Student: The target is Hpt domain protein, from Bacteria.
Target sequence: MSEAVVEQIDSSLAELMDRFFSNFAKDLVKMQVVLETRDYENLSRLGHTVKGTGYGYGFRGLGDLGSKLEKAAKDADQKSCQQLINKIEWYLANVHVEFVNE
Starting binder, the first incumbent: MFEVQRIVTKFLKRKEKAMLAQVKQLRDAGDEDAADDAEQSFDSFKDYIIMLLDEYLAAQKAKKKAAQ

Predicted complex (target, then binder):
């Protein structure tokens, strides 16, 4: 069975989409490094950015994960933060984009 | 090149207008925390898109120069 996650994204963003994924892969690396150094303040700020970016782009699943990461980081919950970073990585590797006109 | 910038800028202006309307509705309802969150979330989103747009435009300019 397909494990595809399909998100509907405004076609205005189509030309930026490859750069979105490339830059977000770098953000994932940053999230992992920040967690490993136990910098929960910065990790919470990264989670907030993921939430806003995810929802703003129309990546609803990413927005939900970013929201949870922000909260887990505020609690300094290392286990939850690690699980959420792993879920964000999986999401980006498995999401399919469907462009729509608004 | 300029077309992508125009399209993305128009999109951002549309989304900002929608965000401001949402923020007003939330503040009118007394939900100041949700209103602040919506503003901060939009600011993060806008900054990220502008960064991507700037990188896209810089790459297009470098590609054009290299082809000369």
């Amino acid at each position: 069975m397909s494990e595809a996650v399909v998100e509907q994204i405004d076609s205005s963003l189509a030309e930026l989409m490859d750069r979105f994924f490339s830059n977000f892969a770098k953000d994932l690396v940053k999230m992992q490094v920040v967690l490993e150094t136990r910098d929960y303040e910065n990790l919470s700020r990264l989670g907030h950015t993921v939430k806003g970016t995810g929802y703003g782009y129309g990546f609803r699943g990413l927005g939900d994960l970013g929201s949870k990461l922000e909260k887990a980081a505020k609690d300094a919950d290392q286990k939850s933060c690690q699980q959420l970073i792993n879920k964000i990585e999986w999401y980006l590797a498995n999401v399919h984009v469907e462009f729509v006109n608004e | 090149m300029f077309e992508v910038q125009r399209i993305v800028t128009k999109f951002l202006k549309r989304k900002e207008k929608a965000m401001l309307a949402q923020v007003k509705q939330l503040r009118d309802a007394g939900d100041e925390d949700a209103a602040d969150d919506a503003e901060q979330s939009f600011d993060s989103f806008k900054d990220y898109i502008i960064m991507l747009l700037d990188e896209y435009l810089a790459a297009q300019k470098a590609k054009k120069k290299a082809a000369q």

Tutor: The poses and effects discussed here are what a structure prediction model expects, not measurements, and real binding may differ.

Student: The first mutant carries three changes, F11Y, Y48A and E55Q. In the incumbent, Phe11 on the binder's helix 1 packs on the target's Asp10, Ser12 and Leu13. On helix 2, Tyr48 packs on the target's Phe20 and Thr53 and hydrogen-bonds to Asp27 and the backbone of Phe24, while Glu55 hydrogen-bonds to Asn23. Is this mutant likely to gain or lose affinity?

Tutor: Likely to lose affinity, by a large predicted margin. The model can't place the mutant with confidence, so there are no new contacts to read. Ala48 can't make the tyrosine's side-chain hydrogen bonds, which may be one cost, but three changes came together and the blame can't be divided.

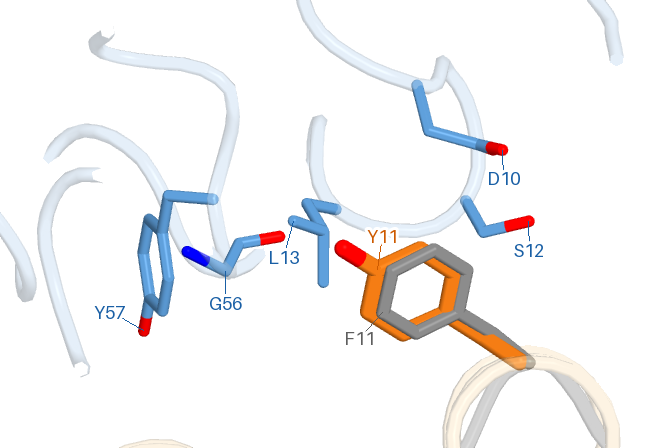
F11Y laid onto the incumbent's pose, near the target's Asp10, Ser12, Leu13, Gly56 and Tyr57; the old side chain is gray, the new one orange and the target blue. Dashes in these pictures mark polar contacts in a single prediction; the text follows the consensus of the predictions, so the two can differ.

Student: Back to the starting design, then. The next mutant has F11Y and E55Q again, now with L52F. Leu52, on helix 2, packs on the target's Arg19, Phe20, Asn23 and Tyr57. Is the binder likely to get stickier?

Tutor: No, likely much less sticky. Again no trustworthy pose emerges. Phe52 is bulkier than leucine and may not suit a spot enclosed by four target residues, though its two companions could share the fault.

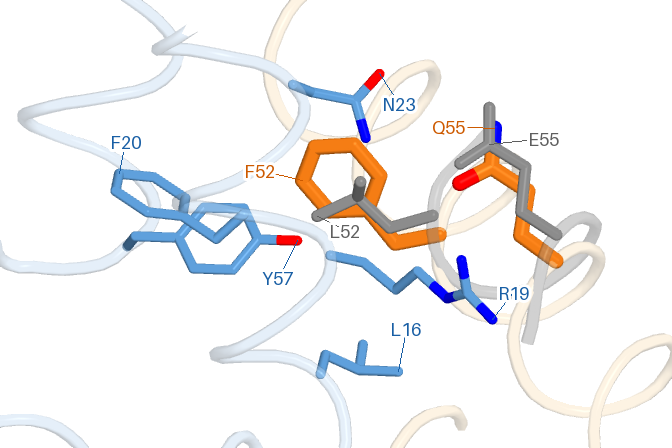
L52F and E55Q beside the target's Leu16, Arg19, Phe20, Asn23 and Tyr57.

Student: Now F45H with L52Y. Phe45, on helix 2, packs on the target's Thr53, Gly56 and Tyr57, and Leu52 is as before. How would you rate the pair?

Tutor: Harmful, most likely, and severely so. The predicted placement is too uncertain to show what His45 or Tyr52 would touch. Both new side chains are more polar than the ones they replace, a plausible handicap where the old ones pack, but the pair can't be separated.

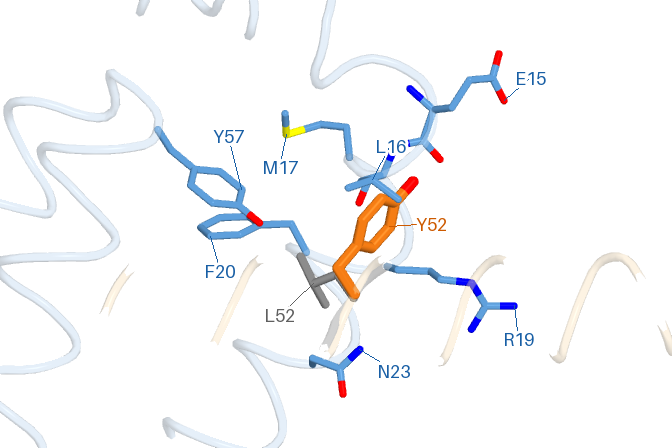
L52Y laid onto the incumbent's pose, with the target's Glu15, Leu16, Met17, Arg19, Phe20, Asn23 and Tyr57.

Student: A single change next: F11P, replacing the Phe11 that packs on the target's Asp10, Ser12 and Leu13. Suppose it were present. Would this be a poorer binder?

Tutor: Yes, a much poorer one, by prediction. The model loses its confident pose, and here one change carries the whole cost. Proline tends to break helices, and position 11 lies within helix 1, so the helix itself probably suffers along with the lost ring.

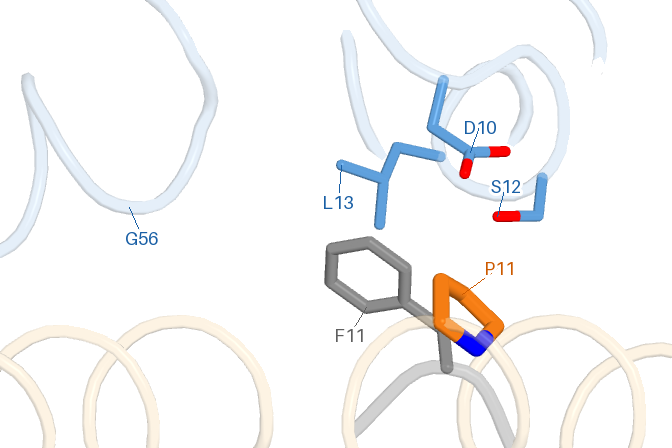
F11P near the target's Asp10, Ser12, Leu13 and Gly56.

Student: Next is Y48D alone. It removes the tyrosine that packs on the target's Phe20 and Thr53 and hydrogen-bonds to Asp27 and Phe24's backbone. Would that disrupt binding?

Tutor: No, it is predicted to enhance binding, so this mutant becomes the incumbent. Asp48 packs on the target's Thr53 and Tyr57 and hydrogen-bonds to Tyr57. Elsewhere, the backbones of the binder's Ser41 and Ile49 gain hydrogen bonds to the target's His48 and Tyr57. There are losses too: Phe45 leaves Thr53, Met51 and Leu52 leave Asn23, and Asp37 now sits near Glu70, a like charge. The added hydrogen bonds may outweigh these, but the contacts don't settle it.

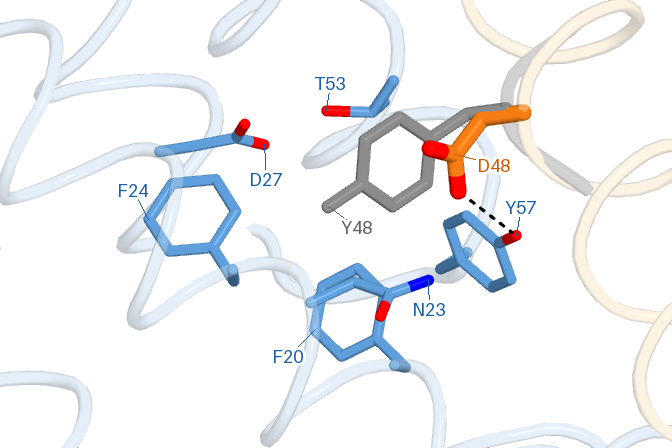
Y48D with the target's Phe20, Asn23, Phe24, Asp27, Thr53 and Tyr57.

Student: With Asp48 in place, the next mutant adds S44Q and Y56D, both on helix 2. Ser44 packs on the target's Thr49, and Tyr56 on Glu15 and Leu16. How does it look for binding?

Tutor: Poor; predicted binding deteriorates sharply, with no reliable pose. Asp56 would trade an aromatic ring for a small charged group, a likely loss of packing against Leu16. S44Q may contribute as well.

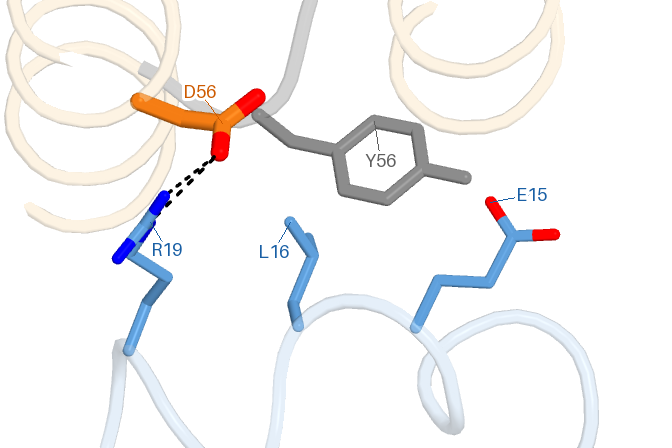
Y56D beside the target's Glu15, Leu16 and Arg19.

Student: Y56D returns, this time with D37S. Asp37, on helix 2, forms a salt bridge with the target's Lys51, though it also sits near the like-charged Glu70. Gain or loss of affinity?

Tutor: Likely to lose affinity, again heavily. The model offers no dependable pose. Serine has no charge to pair with Lys51, which probably hurts, but Y56D is present too, so neither change can be charged with the result.

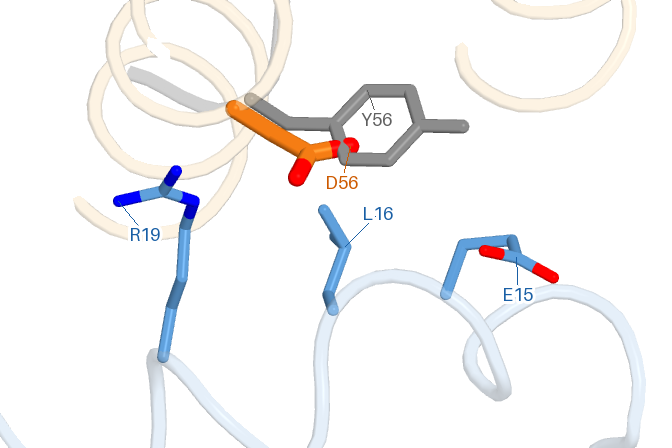
Y56D laid onto the incumbent's pose, near the target's Glu15, Leu16 and Arg19.

Student: Then three helix 2 changes: Q40P, F45W and E55D. Gln40 packs on the target's His48, Phe45 on Gly56 and Tyr57, and Glu55 packs on Arg19 and hydrogen-bonds to Asn23. Is this likely to be stickier?

Tutor: No, likely far less sticky, and the predicted pose is not one to trust. The simplest suspect is proline at 40, since it tends to break a helix. That leaves Trp45 and the shorter Asp55 untested on their own.

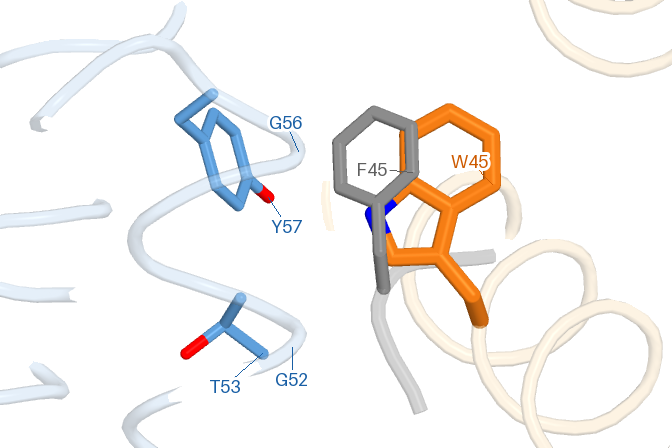
F45W laid onto the incumbent's pose, with the target's Gly52, Thr53, Gly56 and Tyr57.

Student: F45P comes by itself, in place of the phenylalanine that packs on the target's Gly56 and Tyr57. How does it rate?

Tutor: Harmful, most likely, by a wide margin. No confident placement survives this single change. Proline costs the aromatic ring and probably disturbs helix 2 as well.

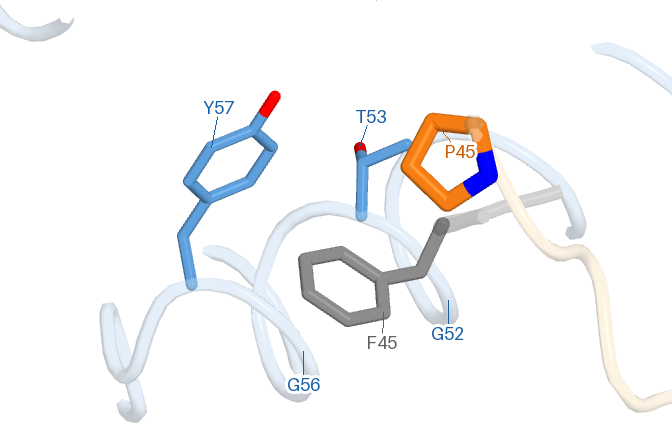
F45P laid onto the incumbent's pose, near the target's Gly52, Thr53, Gly56 and Tyr57.

Student: Next, Q40L, L52F and E55Q together. Gln40 packs on the target's His48, Leu52 on Leu16, Arg19, Phe20 and Tyr57, and Glu55 on Arg19, with a hydrogen bond to Asn23. Would this be a poorer binder?

Tutor: Yes, a plainly poorer one, by prediction. The binder settles in a different pose: Phe52 packs on the target's Lys30 and Val33, while Leu40 and Gln55 hold no steady contact. Phe52 may be too bulky for leucine's old site, but the three changes moved together.

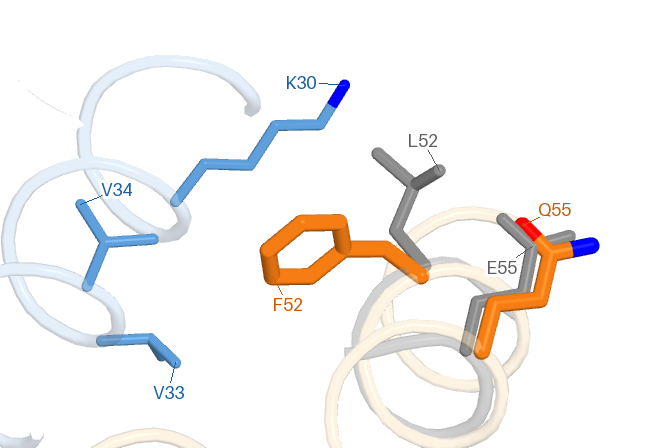
L52F and E55Q in the new pose, with the old binder laid onto it, near the target's Lys30, Val33 and Val34.

Student: F45Q is another single change, at the phenylalanine packing on the target's Gly56 and Tyr57. Does it disrupt binding?

Tutor: Yes, predicted binding is badly disrupted, and the pose is no longer confident. Glutamine is polar and has no ring, so it probably packs less well on Tyr57.

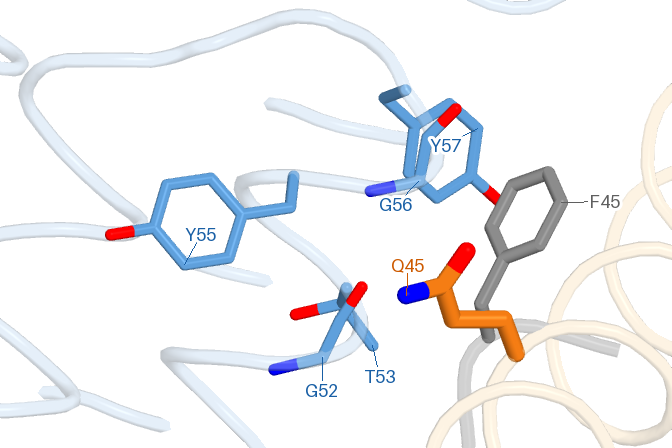
F45Q laid onto the incumbent's pose, with the target's Gly52, Thr53, Tyr55, Gly56 and Tyr57.

Student: Now V4K, S41N and L52W. Val4, on helix 1, packs on the target's Glu15; Ser41's backbone hydrogen-bonds to His48; Leu52 packs on Leu16, Arg19, Phe20 and Tyr57. How does this look?

Tutor: Poor; predicted binding is far worse. The binder shifts to another pose, where Lys4 packs on the target's Val33 and Thr37, Trp52 packs on Lys30, Val33 and Val34, and Asn41 has no lasting contact. Tryptophan's size may keep it out of leucine's site, though the other changes could also drive the shift.

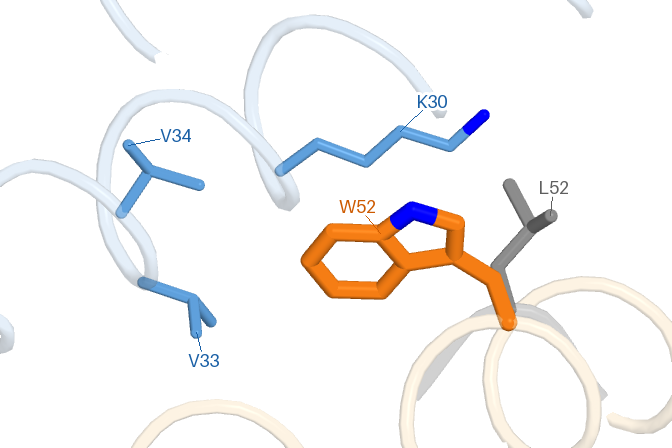
L52W in the new pose, with the old binder laid onto it, near the target's Lys30, Val33 and Val34.

Student: The next mutant combines F45M, L52V and Y56D. The old residues pack on the target's Gly56 and Tyr57 (Phe45), on Leu16, Arg19, Phe20 and Tyr57 (Leu52), and on Glu15 and Leu16 (Tyr56). Gain or loss?

Tutor: Likely to lose affinity, plainly though not drastically. Met45 keeps both of its contacts, and Asp56 forms a salt bridge with the target's Arg19. But Val52 reaches only Leu16 and Arg19, and the backbone hydrogen bonds from Ser41 and Ile49 disappear. Valine's smaller side chain probably explains its lost contacts; the overall result belongs to all three changes.

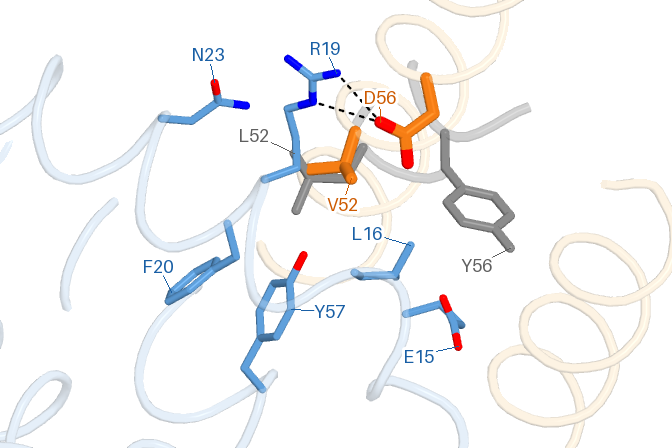
L52V and Y56D with the target's Glu15, Leu16, Arg19, Phe20, Asn23 and Tyr57.

Student: Then V8I with S44D. Val8, on helix 1, packs on the target's Leu16, and Ser44 on Thr49. Is the binder likely to be stickier?

Tutor: Yes, likely stickier, and this mutant becomes the incumbent. Ile8 packs on Leu13 as well as Leu16. Asp44 keeps Thr49 and hydrogen-bonds to His48, while Leu52 regains Asn23. Ser41's backbone bond to His48 is lost. The new hydrogen bond and the larger greasy side chain could each help; this mutant doesn't separate them.

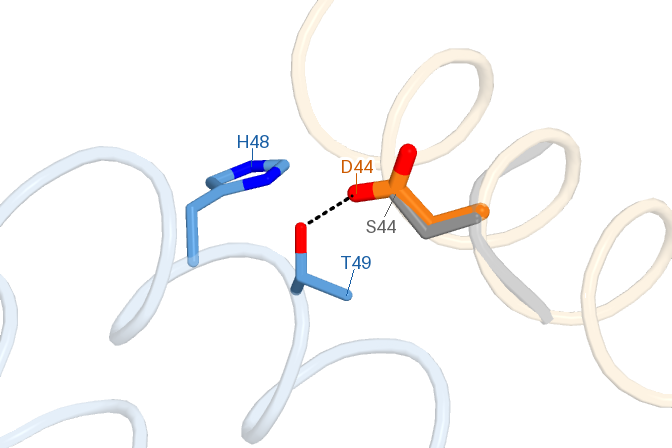
S44D beside the target's His48 and Thr49.

Student: On that background come F11V, L53Q and E55H. Phe11 packs on the target's Asp10, Ser12 and Leu13, Leu53 makes only marginal contact with Leu16, and Glu55 packs on Arg19 and hydrogen-bonds to Asn23. Your rating?

Tutor: Harmful, most likely, and strongly so, with no pose worth reading. Val11 is smaller than phenylalanine and lacks its ring, so packing there probably weakens. The other two changes may matter as much.

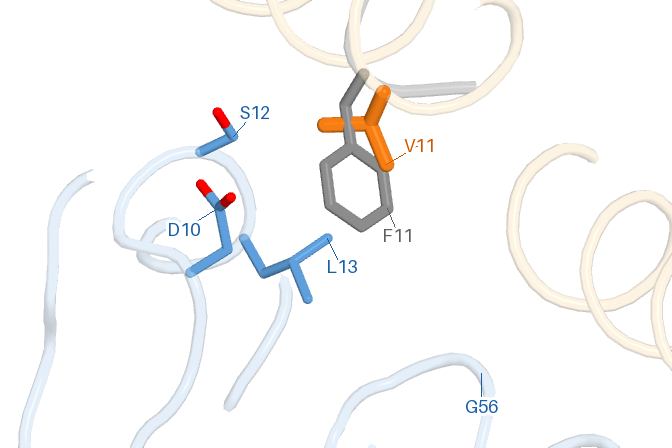
F11V laid onto the incumbent's pose, near the target's Asp10, Ser12, Leu13 and Gly56.

Student: Next, three helix 1 changes: I7L, T9E and F11Y. Ile7 packs on the target's Ser12, Thr9 has no steady contact, and Phe11 is as before. Would this be a poorer binder?

Tutor: No, a better one, by prediction, and it becomes the incumbent. Tyr11 keeps Asp10 and Leu13, gives up Ser12, and hydrogen-bonds to the backbone of Gly56. Leu7 still packs on Ser12, Glu9 still touches nothing steadily, and the binder's Lys15 now packs on Gly56. Tyrosine's hydroxyl, which phenylalanine lacks, makes the new bond possible, but the gain belongs to the trio.

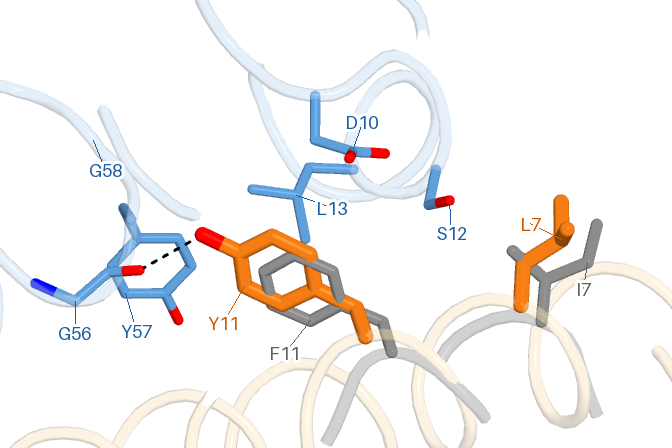
F11Y and I7L with the target's Asp10, Ser12, Leu13, Gly56, Tyr57 and Gly58.

Student: And I8V, which returns position 8 to valine? Ile8 packs on the target's Leu13 and Leu16. Would that disrupt binding?

Tutor: No, predicted binding looks undisturbed, so the incumbent stays. Val8 keeps Leu16 and loses Leu13. Both side chains are greasy and similar in size, which probably explains the small effect. It also hints that S44D mattered more than V8I in their shared gain.

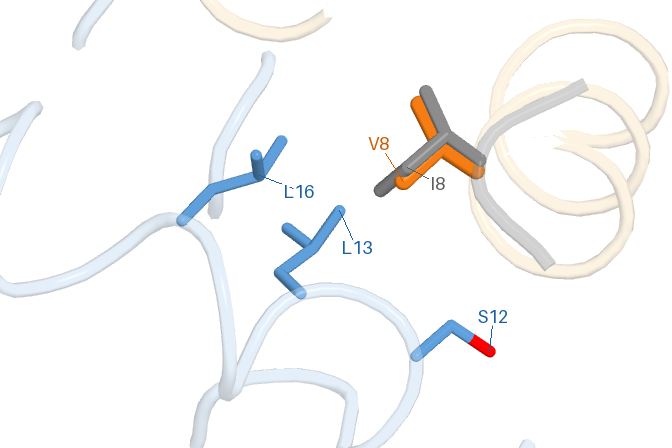
I8V near the target's Ser12, Leu13 and Leu16.

Student: So which design is best overall?

Tutor: The mutant with I7L, T9E and F11Y, which also carries Y48D, V8I and S44D. It is predicted to bind far better than the starting design.
Final design: MFEVQRLIEKYLKRKEKAMLAQVKQLRDAGDEDAADDAEQSFDDFKDDIIMLLDEYLAAQKAKKKAAQ

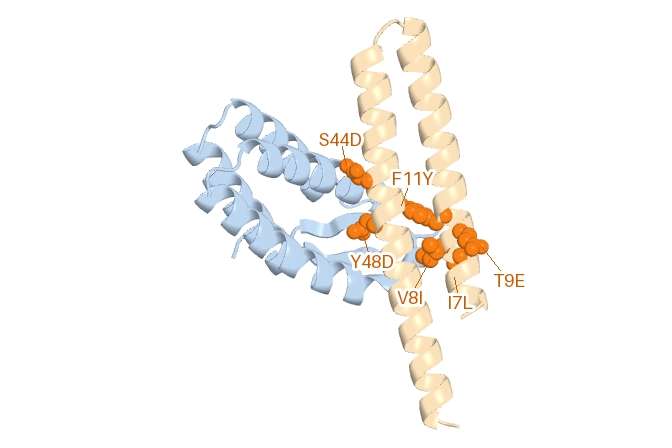
The whole final complex, target pale blue and binder pale orange, with side chains that differ from the start as orange spheres.

Student: What, then, does this target want from a binder?

Tutor: The predictions favor two helices with a greasy core and polar groups around it. On helix 2, they favor phenylalanine at 45, against the target's Gly56 and Tyr57: proline and glutamine each fail alone there. Leucine at 52 looks well matched to Leu16, Arg19, Phe20, Asn23 and Tyr57; phenylalanine, tyrosine, tryptophan and valine all appear in losing mutants, though never alone. Tyr56 and Glu55 also look worth keeping, with the same doubt.

Aspartate suits position 48, where it improves on tyrosine by itself, and probably 44, near His48 and Thr49. Asp37, facing Lys51, looks useful but was never tested alone.

On helix 1, position 11 favors an aromatic side chain. Tyrosine appears in both a losing and a winning mutant, so its value may depend on its companions. Position 8 accepts valine or isoleucine about equally.

Above all, the predictions favor avoiding proline inside either helix, and being wary of polar replacements at 45 or a change of size at 52.